# Changing a minibinder against a Pogseptimavirus phosphohydrolase

The target, a Pogseptimavirus phosphohydrolase or possibly one domain of it: MKKEKLAELVARGAHKGQKYGGYDYDYHLEMVVGMARFLYPESPKLGLILQGCWLHDVVEDTDLSLDDLRDMGFHHEVVKAVSLVTKDEKYVKDKHFLYLASIAQDNLAFKVKVADTMANLQQNVREGNYSGVRKYTIQLKELHEAKSQRSTHV

The starting binder, 80 residues long: NRKRRDEREDEIEFARPFLRILFQIVRELKRKIFRENPSKSPEDVKENKEDASEIFDDFEEVIRSFRRTLREIIREARRR

Predicted starting complex, target first:
């Protein structure tokens, strides 16, 4: 089984019964994966990006752990990307920029997070949720700023 | 050198589809704010317009920043 299909099946199974607004959680996962396909069609790492997109919330929102992902045979770059996009208590509201900065240090995590942020932004526009629109627009700005600071650090 | 070149090519290939979808989102947002939010309350109308202005300013900054980065990457590639 290709790892992309495995990531999809794992994520759909782990999130079963969960909701994203008025939709099943699969709706959100499909939006993020679709966004990544649109954003990165020529990337040689597209397969890893899509796996990260399918799995991006499984550690945060389900009983799966990073070790479970390793045991399933996911590439270490995918597991690291999932680890970086998973929030924990040390990345609370006051440390939001540090969370995004750590993501920006890893190209795969960054691309997954941009796809997630763009998908959320798009959905909040569709729903007319303007506080959400502003939240994710600001987050795009913050992600780009964090990425640019990494690029100039060389 | 190979790592920097690969990252640069990724950014060039990323920028165009990113800007396309971002422009589509901005168009959809304009439709939502100015067609689907006709408030009959002065407070609602004022609040929506102020929120919209801040949101569009943020979008313009993101777009401008990405365009600047893309132009710099293309300029550097042509020097080689």
């Amino acid at each position: 089984m290709k790892k992309e299909k495995l990531a999809e099946l794992v994520a759909r199974g782990a999130h079963k019964g969960q909701k994203y607004g008025g939709y099943d959680y699969d709706y959100h996962l499909e939006m993020v994966v679709g966004m990544a396909r649109f954003l990165y069609p020529e990337s040689p790492k597209l397969g890893l990006i899509l796996q990260g997109c399918w799995l991006h919330d499984v550690v945060e929102d389900t009983d799966l752990s990073l070790d479970d992902l390793r045991d399933m045979g996911f590439h270490h770059e995918v597991v690291k990307a999932v680890s970086l996009v998973t929030k924990d208590e040390k990345y609370v509201k006051d440390k939001h920029f540090l969370y995004l900065a750590s993501i920006a240090q890893d190209n795969l995590a960054f691309k997954v997070k941009v796809a997630d942020t763009m998908a959320n932004l798009q959905q909040n526009v569709r729903e007319g949720n303007y506080s959400g629109v502003r939240k994710y627009t600001i987050q795009l700005k913050e992600l780009h700023e964090a990425k640019s600071q990494r690029s100039t650090h060389v | 050198n190979r790592k920097r070149r690969d990252e640069r090519e990724d950014e060039i290939e990323f920028a165009r589809p990113f800007l396309r979808i971002l422009f589509q989102i901005v168009r959809e947002l304009k439709r939502k704010i100015f067609r689907e939010n006709p408030s009959k309350s002065p407070e609602d109308v004022k609040e929506n317009k102020e929120d919209a202005s801040e949101i569009f300013d943020d979008f313009e900054e993101v777009i401008r920043s990405f365009r600047r980065t893309l132009r710099e990457i293309i300029r550097e590639a042509r020097r080689r």

The site is mostly helical. The target offers nonpolar side chains such as Phe38, Leu39, Met118, Leu121 and Leu140, along with the more polar Tyr130, Arg134, Lys141 and His144. Two binder helices lie across this surface.

All structures and binding outcomes here come from computation, and none has been measured. Each round makes its changes to the incumbent, the best binder design so far.

## Round 1: tyrosine in place of Leu29, glutamine in place of Glu54

What happens when the first helix gains a ring and the second loses a charge?

Result: Predicted affinity is about the same, and the incumbent stays. Tyr29 meets target Val125, Tyr130 and Val133, as leucine does. Gln54 still rests against target Arg134 but cannot form glutamate's salt bridge, which appears dispensable in this pairing.

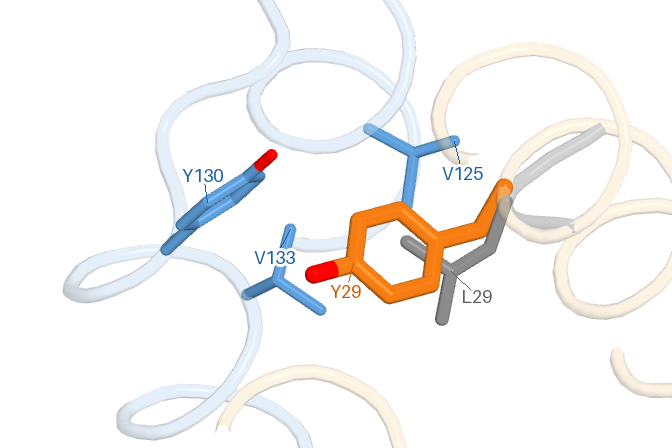
Tyrosine in place of Leu29, with the old side chain gray, the new one orange, and target Val125, Tyr130 and Val133 blue. In every panel, a dashed line is a polar contact in that particular model; the description keeps to bonds found in a majority of the models.

## Round 2: methionine in place of Pro17

How does a flexible side chain compare with proline in the first helix?

Result: The two are level by the score, so proline remains. Both lie against target Phe38 and Leu39. Binder Phe14 and Thr69 gain contacts with target Phe110 and His144 respectively, to no evident benefit.

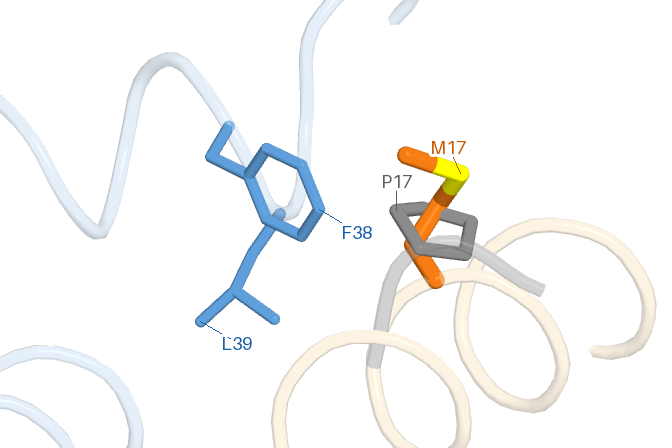
Methionine in place of Pro17, beside target Phe38 and Leu39.

## Round 3: phenylalanine in place of Ile33, tryptophan in place of Val62

What does a new aromatic residue on each helix do?

Result: The variant is inferior by the score and is dropped. In the incumbent, Ile33 touches target Tyr130 and Val62 touches target Lys141. The variant cannot be placed reliably on the target, so crowding by either ring is only a guess.

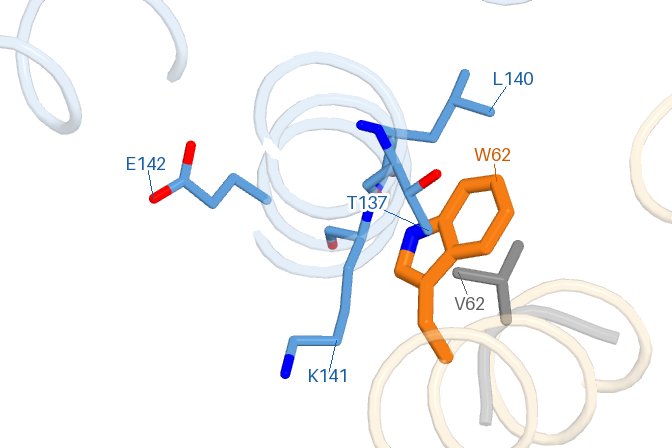
Tryptophan in place of Val62, overlaid on the incumbent's pose near target Thr137, Leu140, Lys141 and Glu142.

## Round 4: methionine in place of Phe59, tyrosine in place of Phe66

What comes of replacing two phenylalanines on the second helix?

Result: Predicted affinity increases greatly, and this becomes the incumbent. Met59 keeps the contacts with target Leu121 and Thr137 but leaves Val133. Tyr66 stays against target His144 and adds a hydrogen bond to the backbone of target Leu140, which phenylalanine has no hydroxyl to make.

Binder Val62 also reaches target Leu140, and binder Glu36 hydrogen-bonds to target Tyr130. Methionine's flexibility and tyrosine's hydroxyl may both help, but this round cannot separate them.

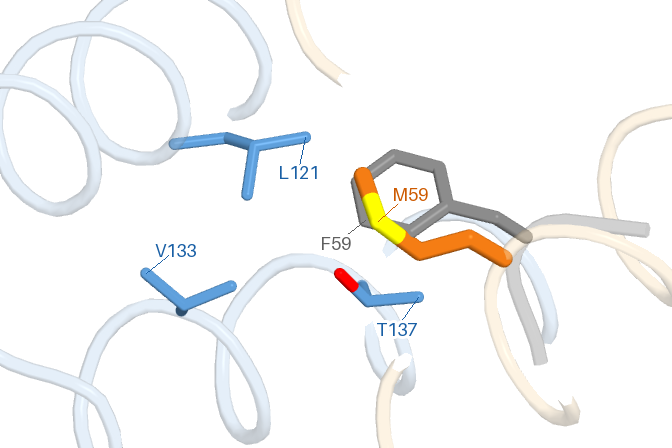
Methionine in place of Phe59, with target Leu121, Val133 and Thr137.

## Round 5: asparagine in place of Phe18

How does a small amide compare with this first-helix ring?

Result: Predicted affinity decreases sharply, and Phe18 stays. The ring spans target Leu39, Val114, Met118 and Leu140, whereas asparagine reaches only Met118. A short polar group probably covers this hydrophobic patch poorly and is costly to remove from water.

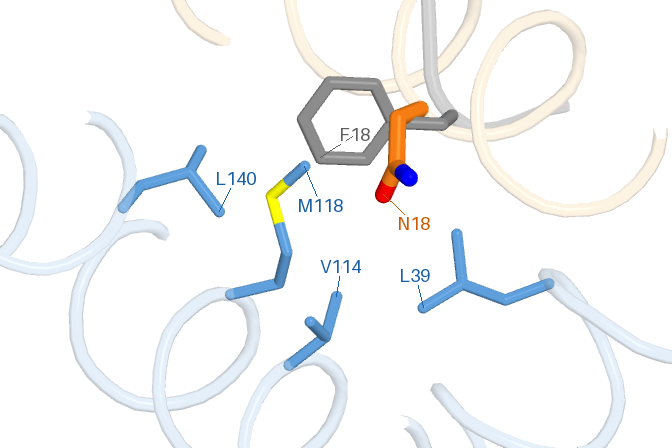
Asparagine in place of Phe18, among target Leu39, Val114, Met118 and Leu140.

## Round 6: leucine in place of Ala15, glutamate in place of Asp51

What follows from lengthening a side chain on each helix?

Result: The variant is superior by the score, and both changes carry forward. Position 15 has no stable target contact before or after. Glu51 just grazes target Tyr130, where aspartate has no steady partner, and binder Glu36 loses its hydrogen bond to that tyrosine. These contacts do not explain the gain.

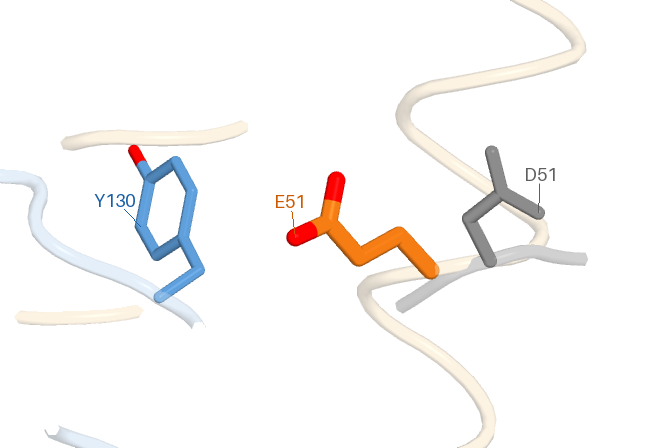
Glutamate in place of Asp51, near target Tyr130.

## Round 7: aspartate in place of Leu22, isoleucine in place of Glu51

What if the first helix gains an acid while the second loses one?

Result: This design is far inferior by the score and is set aside. The incumbent's Leu22 lightly touches target Met118, Leu121 and Leu140, and its Glu51 brushes target Tyr130. The variant has no dependable modelled placement. A charge in the nonpolar surroundings of position 22 may be costly, though neither change is tested alone.

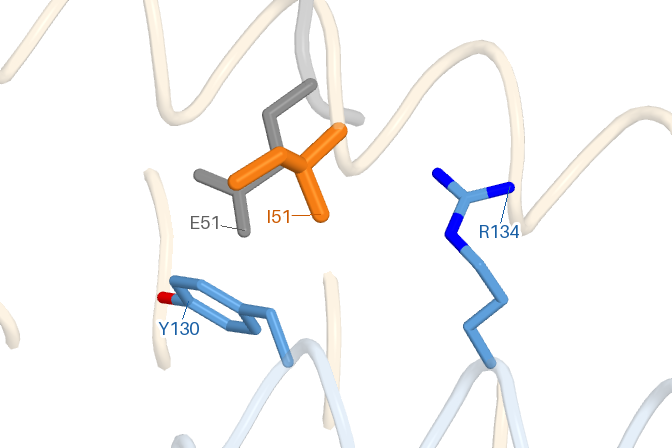
Isoleucine in place of Glu51, with target Tyr130 and Arg134.

## Round 8: glutamine in place of Glu13, serine in place of Ile21

How does the first helix fare with two neutral, polar replacements?

Result: Predicted affinity holds roughly steady, and neither change is kept. Position 13 skims target Leu39 and Glu42 either way. Ser21 retains target Phe38 but gives up isoleucine's contacts with target Met35, Leu39 and Met118. The contacts leave this tolerance unexplained.

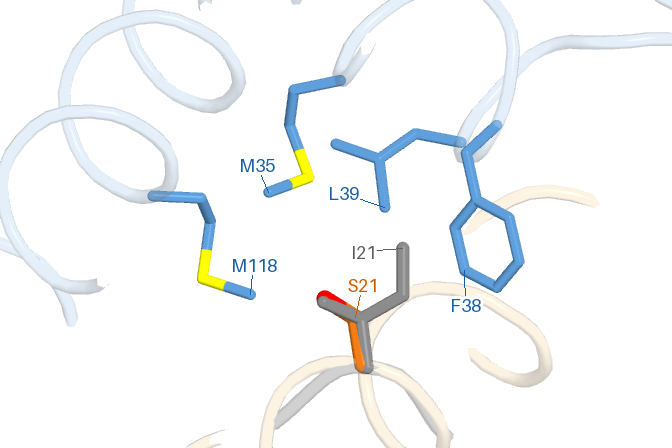
Serine in place of Ile21, with target Met35, Phe38, Leu39 and Met118.

## Round 9: asparagine in place of Asp58, isoleucine in place of Val62

What do one less charge and one more carbon do on the second helix?

Result: Predicted affinity decreases greatly, so the incumbent stands. Asp58's salt bridge to target Arg134 gives way to faint contacts with target Thr137, Ile138 and Lys141. Ile62 keeps valine's target partners, Thr137, Leu140 and Lys141, but binder Tyr66 loses its hydrogen bond to the Leu140 backbone. Either change could be responsible.

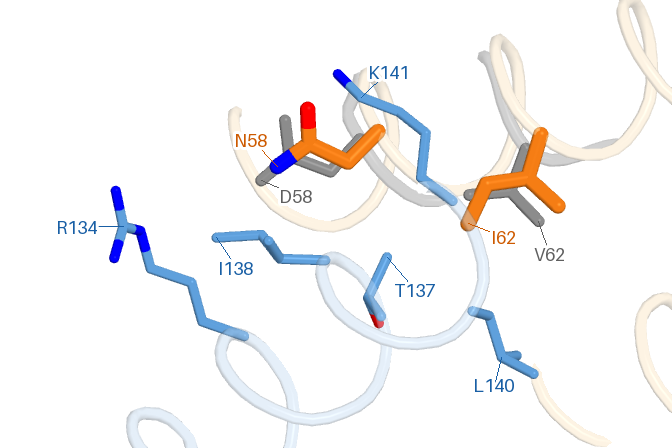
Asparagine in place of Asp58 and isoleucine in place of Val62, with target Arg134, Thr137, Ile138, Leu140 and Lys141.

## Round 10: phenylalanine in place of Tyr66

What happens when this position alone returns to its starting residue?

Result: The variant is inferior by the score, and tyrosine stays. The ring still meets target His144, but the hydrogen bonds to the target backbone at Leu140 and His144 disappear. Since only the hydroxyl differs, it probably accounts for some of the gain in round 4.

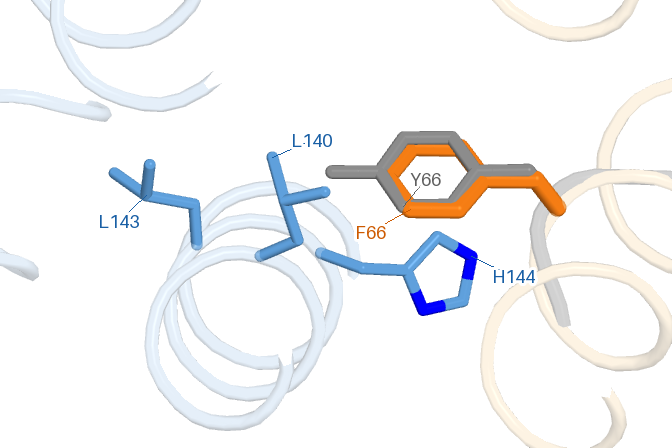
Phenylalanine in place of Tyr66, beside target Leu140, Leu143 and His144.

## Round 11: isoleucine in place of Val62

How does this second-helix change fare on its own?

Result: Predicted affinity decreases steeply, and valine is retained. Ile62 touches target Leu140 and Lys141 but loses Thr137. Binder Met59 also leaves target Thr137, and binder Glu61 no longer nestles against target Lys141. New contacts, including a salt bridge from binder Asp58 to that lysine, do not compensate.

This change alone could account for round 9. Together with the tryptophan of round 3, it suggests there is little room beyond valine.

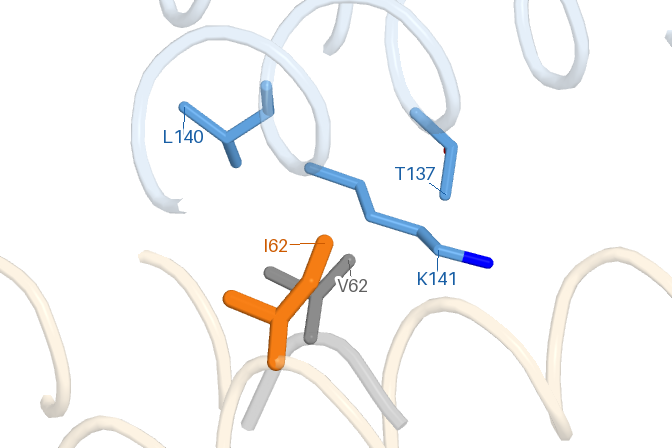
Isoleucine in place of Val62, with target Thr137, Leu140 and Lys141.

## Round 12: asparagine in place of Pro17

What does an amide do at this first-helix position?

Result: Predicted affinity increases, and Asn17 joins the incumbent. It keeps proline's contact with target Leu39 and adds a hydrogen bond to that residue's backbone. Elsewhere, a salt bridge forms between binder Glu28 and target Arg126, while one between binder Asp10 and target Lys111 is lost. Methionine brings no gain here in round 2, so the hydrogen bond is a likelier cause than simply removing proline.

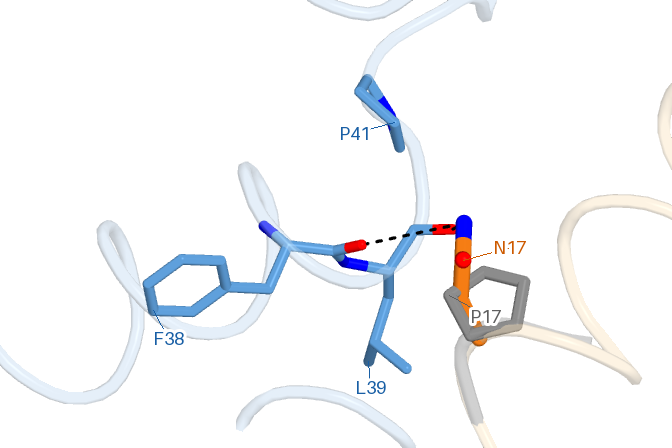
Asparagine in place of Pro17, near target Phe38, Leu39 and Pro41.

## Round 13: glutamine in place of Ile55, glutamate in place of Thr69

How does a more polar second helix perform?

Result: It is inferior by the score, and both changes are dropped. Position 55 shifts from target Tyr130 to Val133 and Arg134, hydrogen-bonding to the arginine's backbone, while binder Glu54 loses its salt bridge to that arginine. Position 69 hydrogen-bonds to target His144 either way. The trade at the arginine may be unfavorable, but Glu69 could also contribute.

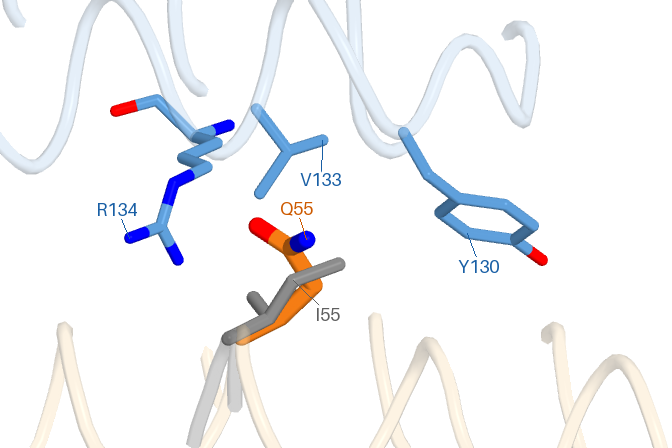
Glutamine in place of Ile55, with target Tyr130, Val133 and Arg134.

## Round 14: arginine in place of Lys32, aspartate in place of Glu36

What comes of charge-preserving changes in the first helix and the following loop?

Result: Predicted affinity hardly moves, leaving the incumbent in place. Lys32's hydrogen bond to the backbone of target Arg126 becomes glancing contact along target Val125 to Gly128. Asp36 brushes target Tyr130, whereas Glu36 has no lasting contact. The lysine's bond seems inessential here.

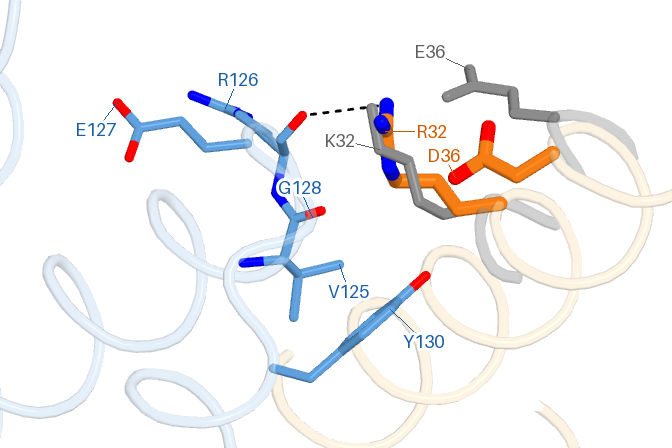
Arginine in place of Lys32 and aspartate in place of Glu36, with target Val125 to Gly128 and Tyr130.

## Round 15: glutamine in place of Leu29

What happens when this first-helix position turns polar?

Result: The designs are comparable by the score, and leucine stays. Gln29 keeps target Val125 but loses Tyr130, which binder Glu51 now contacts more fully. With tyrosine also tolerated in round 1, the position appears permissive.

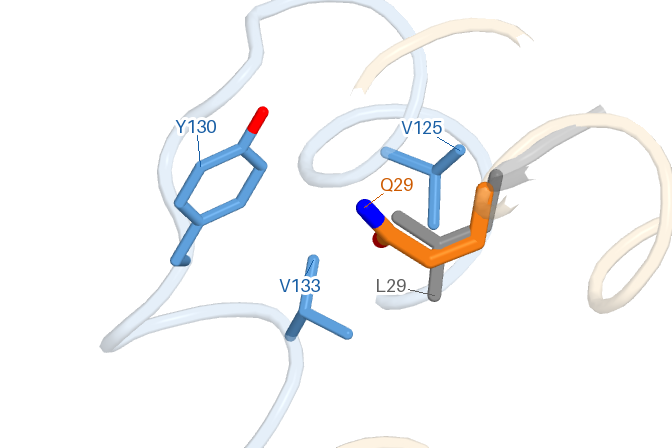
Glutamine in place of Leu29, beside target Val125, Tyr130 and Val133.

## Round 16: aspartate in place of Phe14, histidine in place of Ile73

What if each helix gives up a hydrophobic residue?

Result: Predicted affinity is essentially unchanged, and the incumbent remains. Phe14 lies against target Leu39, Tyr40, Phe110 and Val114. Asp14 keeps only Tyr40 of these but forms a salt bridge with target Lys111, which may offset the lost packing. Position 73 has no steady target contact in either design.

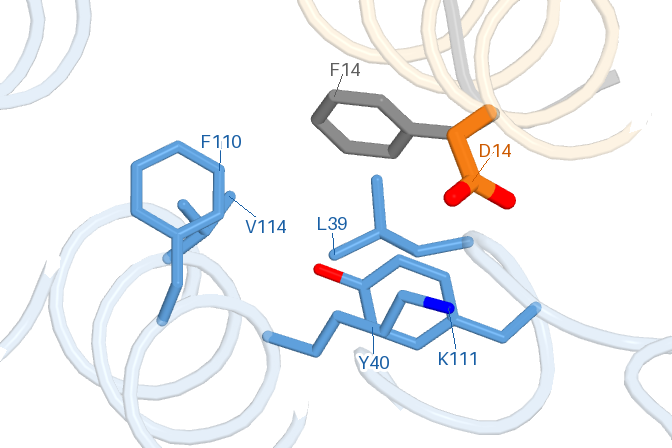
Aspartate in place of Phe14, with target Leu39, Tyr40, Phe110, Lys111 and Val114.

## Round 17: isoleucine in place of Phe18, histidine in place of Tyr66

How do smaller side chains fare at these two aromatic positions?

Result: They are about even by the score and are not adopted. Ile18 retains target Leu39, Met118 and Leu140, losing Val114, while binder Leu22 closes in on target Met118 and Leu140. His66 meets target His144 without tyrosine's hydrogen bond. The contacts do not show why that loss is tolerated here but not in round 10.

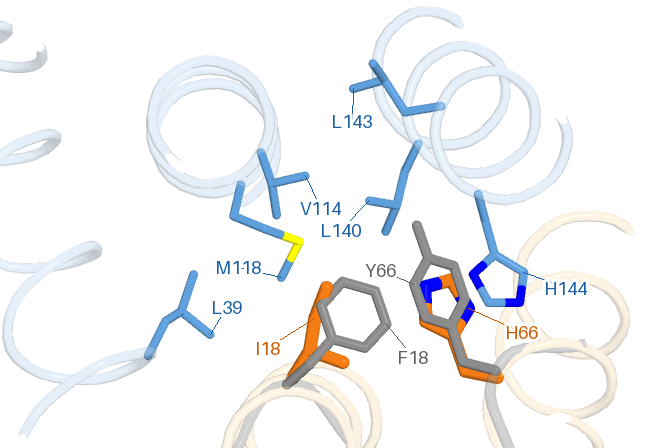
Isoleucine in place of Phe18 and histidine in place of Tyr66, with target Leu39, Val114, Met118, Leu140, Leu143 and His144.

## Round 18: isoleucine in place of Arg2, leucine in place of Phe18

What do aliphatic residues do in the opening loop and first helix?

Result: Predicted affinity stays similar, so neither change is kept. Position 2 has no stable target contact either way. Leu18 holds target Leu39 and Met118 but loses Val114 and Leu140. Binder Leu22 again settles against target Met118 and Leu140, perhaps making up for the missing ring.

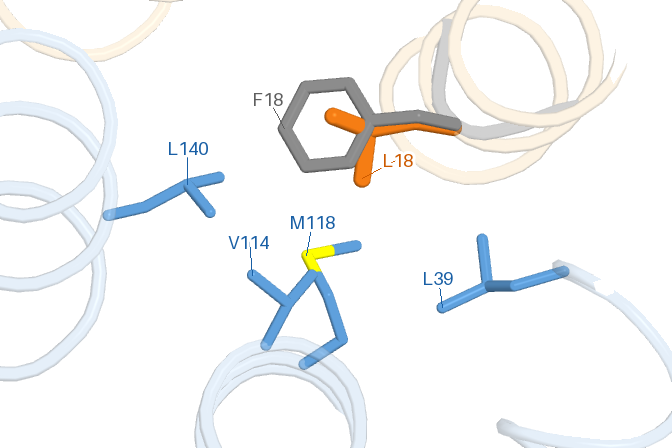
Leucine in place of Phe18, among target Leu39, Val114, Met118 and Leu140.

## The final design

The best design overall is the incumbent from round 12: NRKRRDEREDEIEFLRNFLRILFQIVRELKRKIFRENPSKSPEDVKENKEEASEIFDDMEEVIRSYRRTLREIIREARRR

It carries Leu15, Asn17, Glu51, Met59 and Tyr66, and is far superior to the start by the score. Its interface is predicted with confidence.

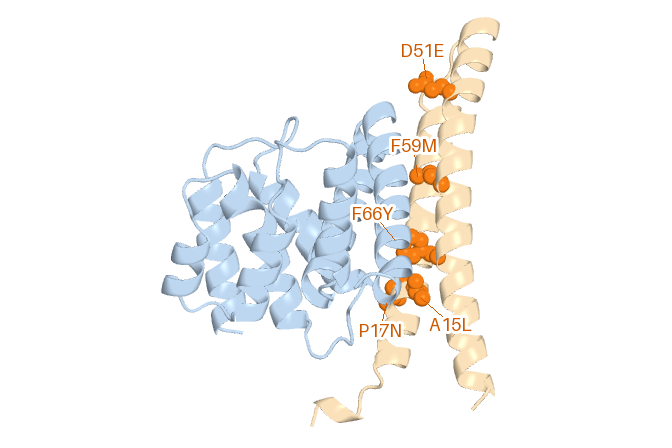
The final complex, with the target pale blue, the binder pale orange, and side chains that differ from the start as orange spheres.

## What does this target want from a binder?

On the first helix, the predictions favor a hydrophobic residue at position 18, over target Leu39 and Met118. Phenylalanine serves, and isoleucine and leucine are tolerated alongside other changes. Next to it, they favor asparagine at 17, bonded to the target backbone.

On the second helix, they favor valine at 62, against target Thr137 and Lys141, and tyrosine at 66, with its hydroxyl reaching the backbone of target Leu140. Binder Met59, Leu15 and Glu51 are supported only as members of paired changes. Binder positions 14, 21, 29 and 32 touch the target but accept the replacements tried.

The predictions argue against a small polar residue at 18, extra bulk at 62 and phenylalanine at 66. Less certainly, because each comes with a second change, they also disfavor aspartate at 22 and glutamine at 55.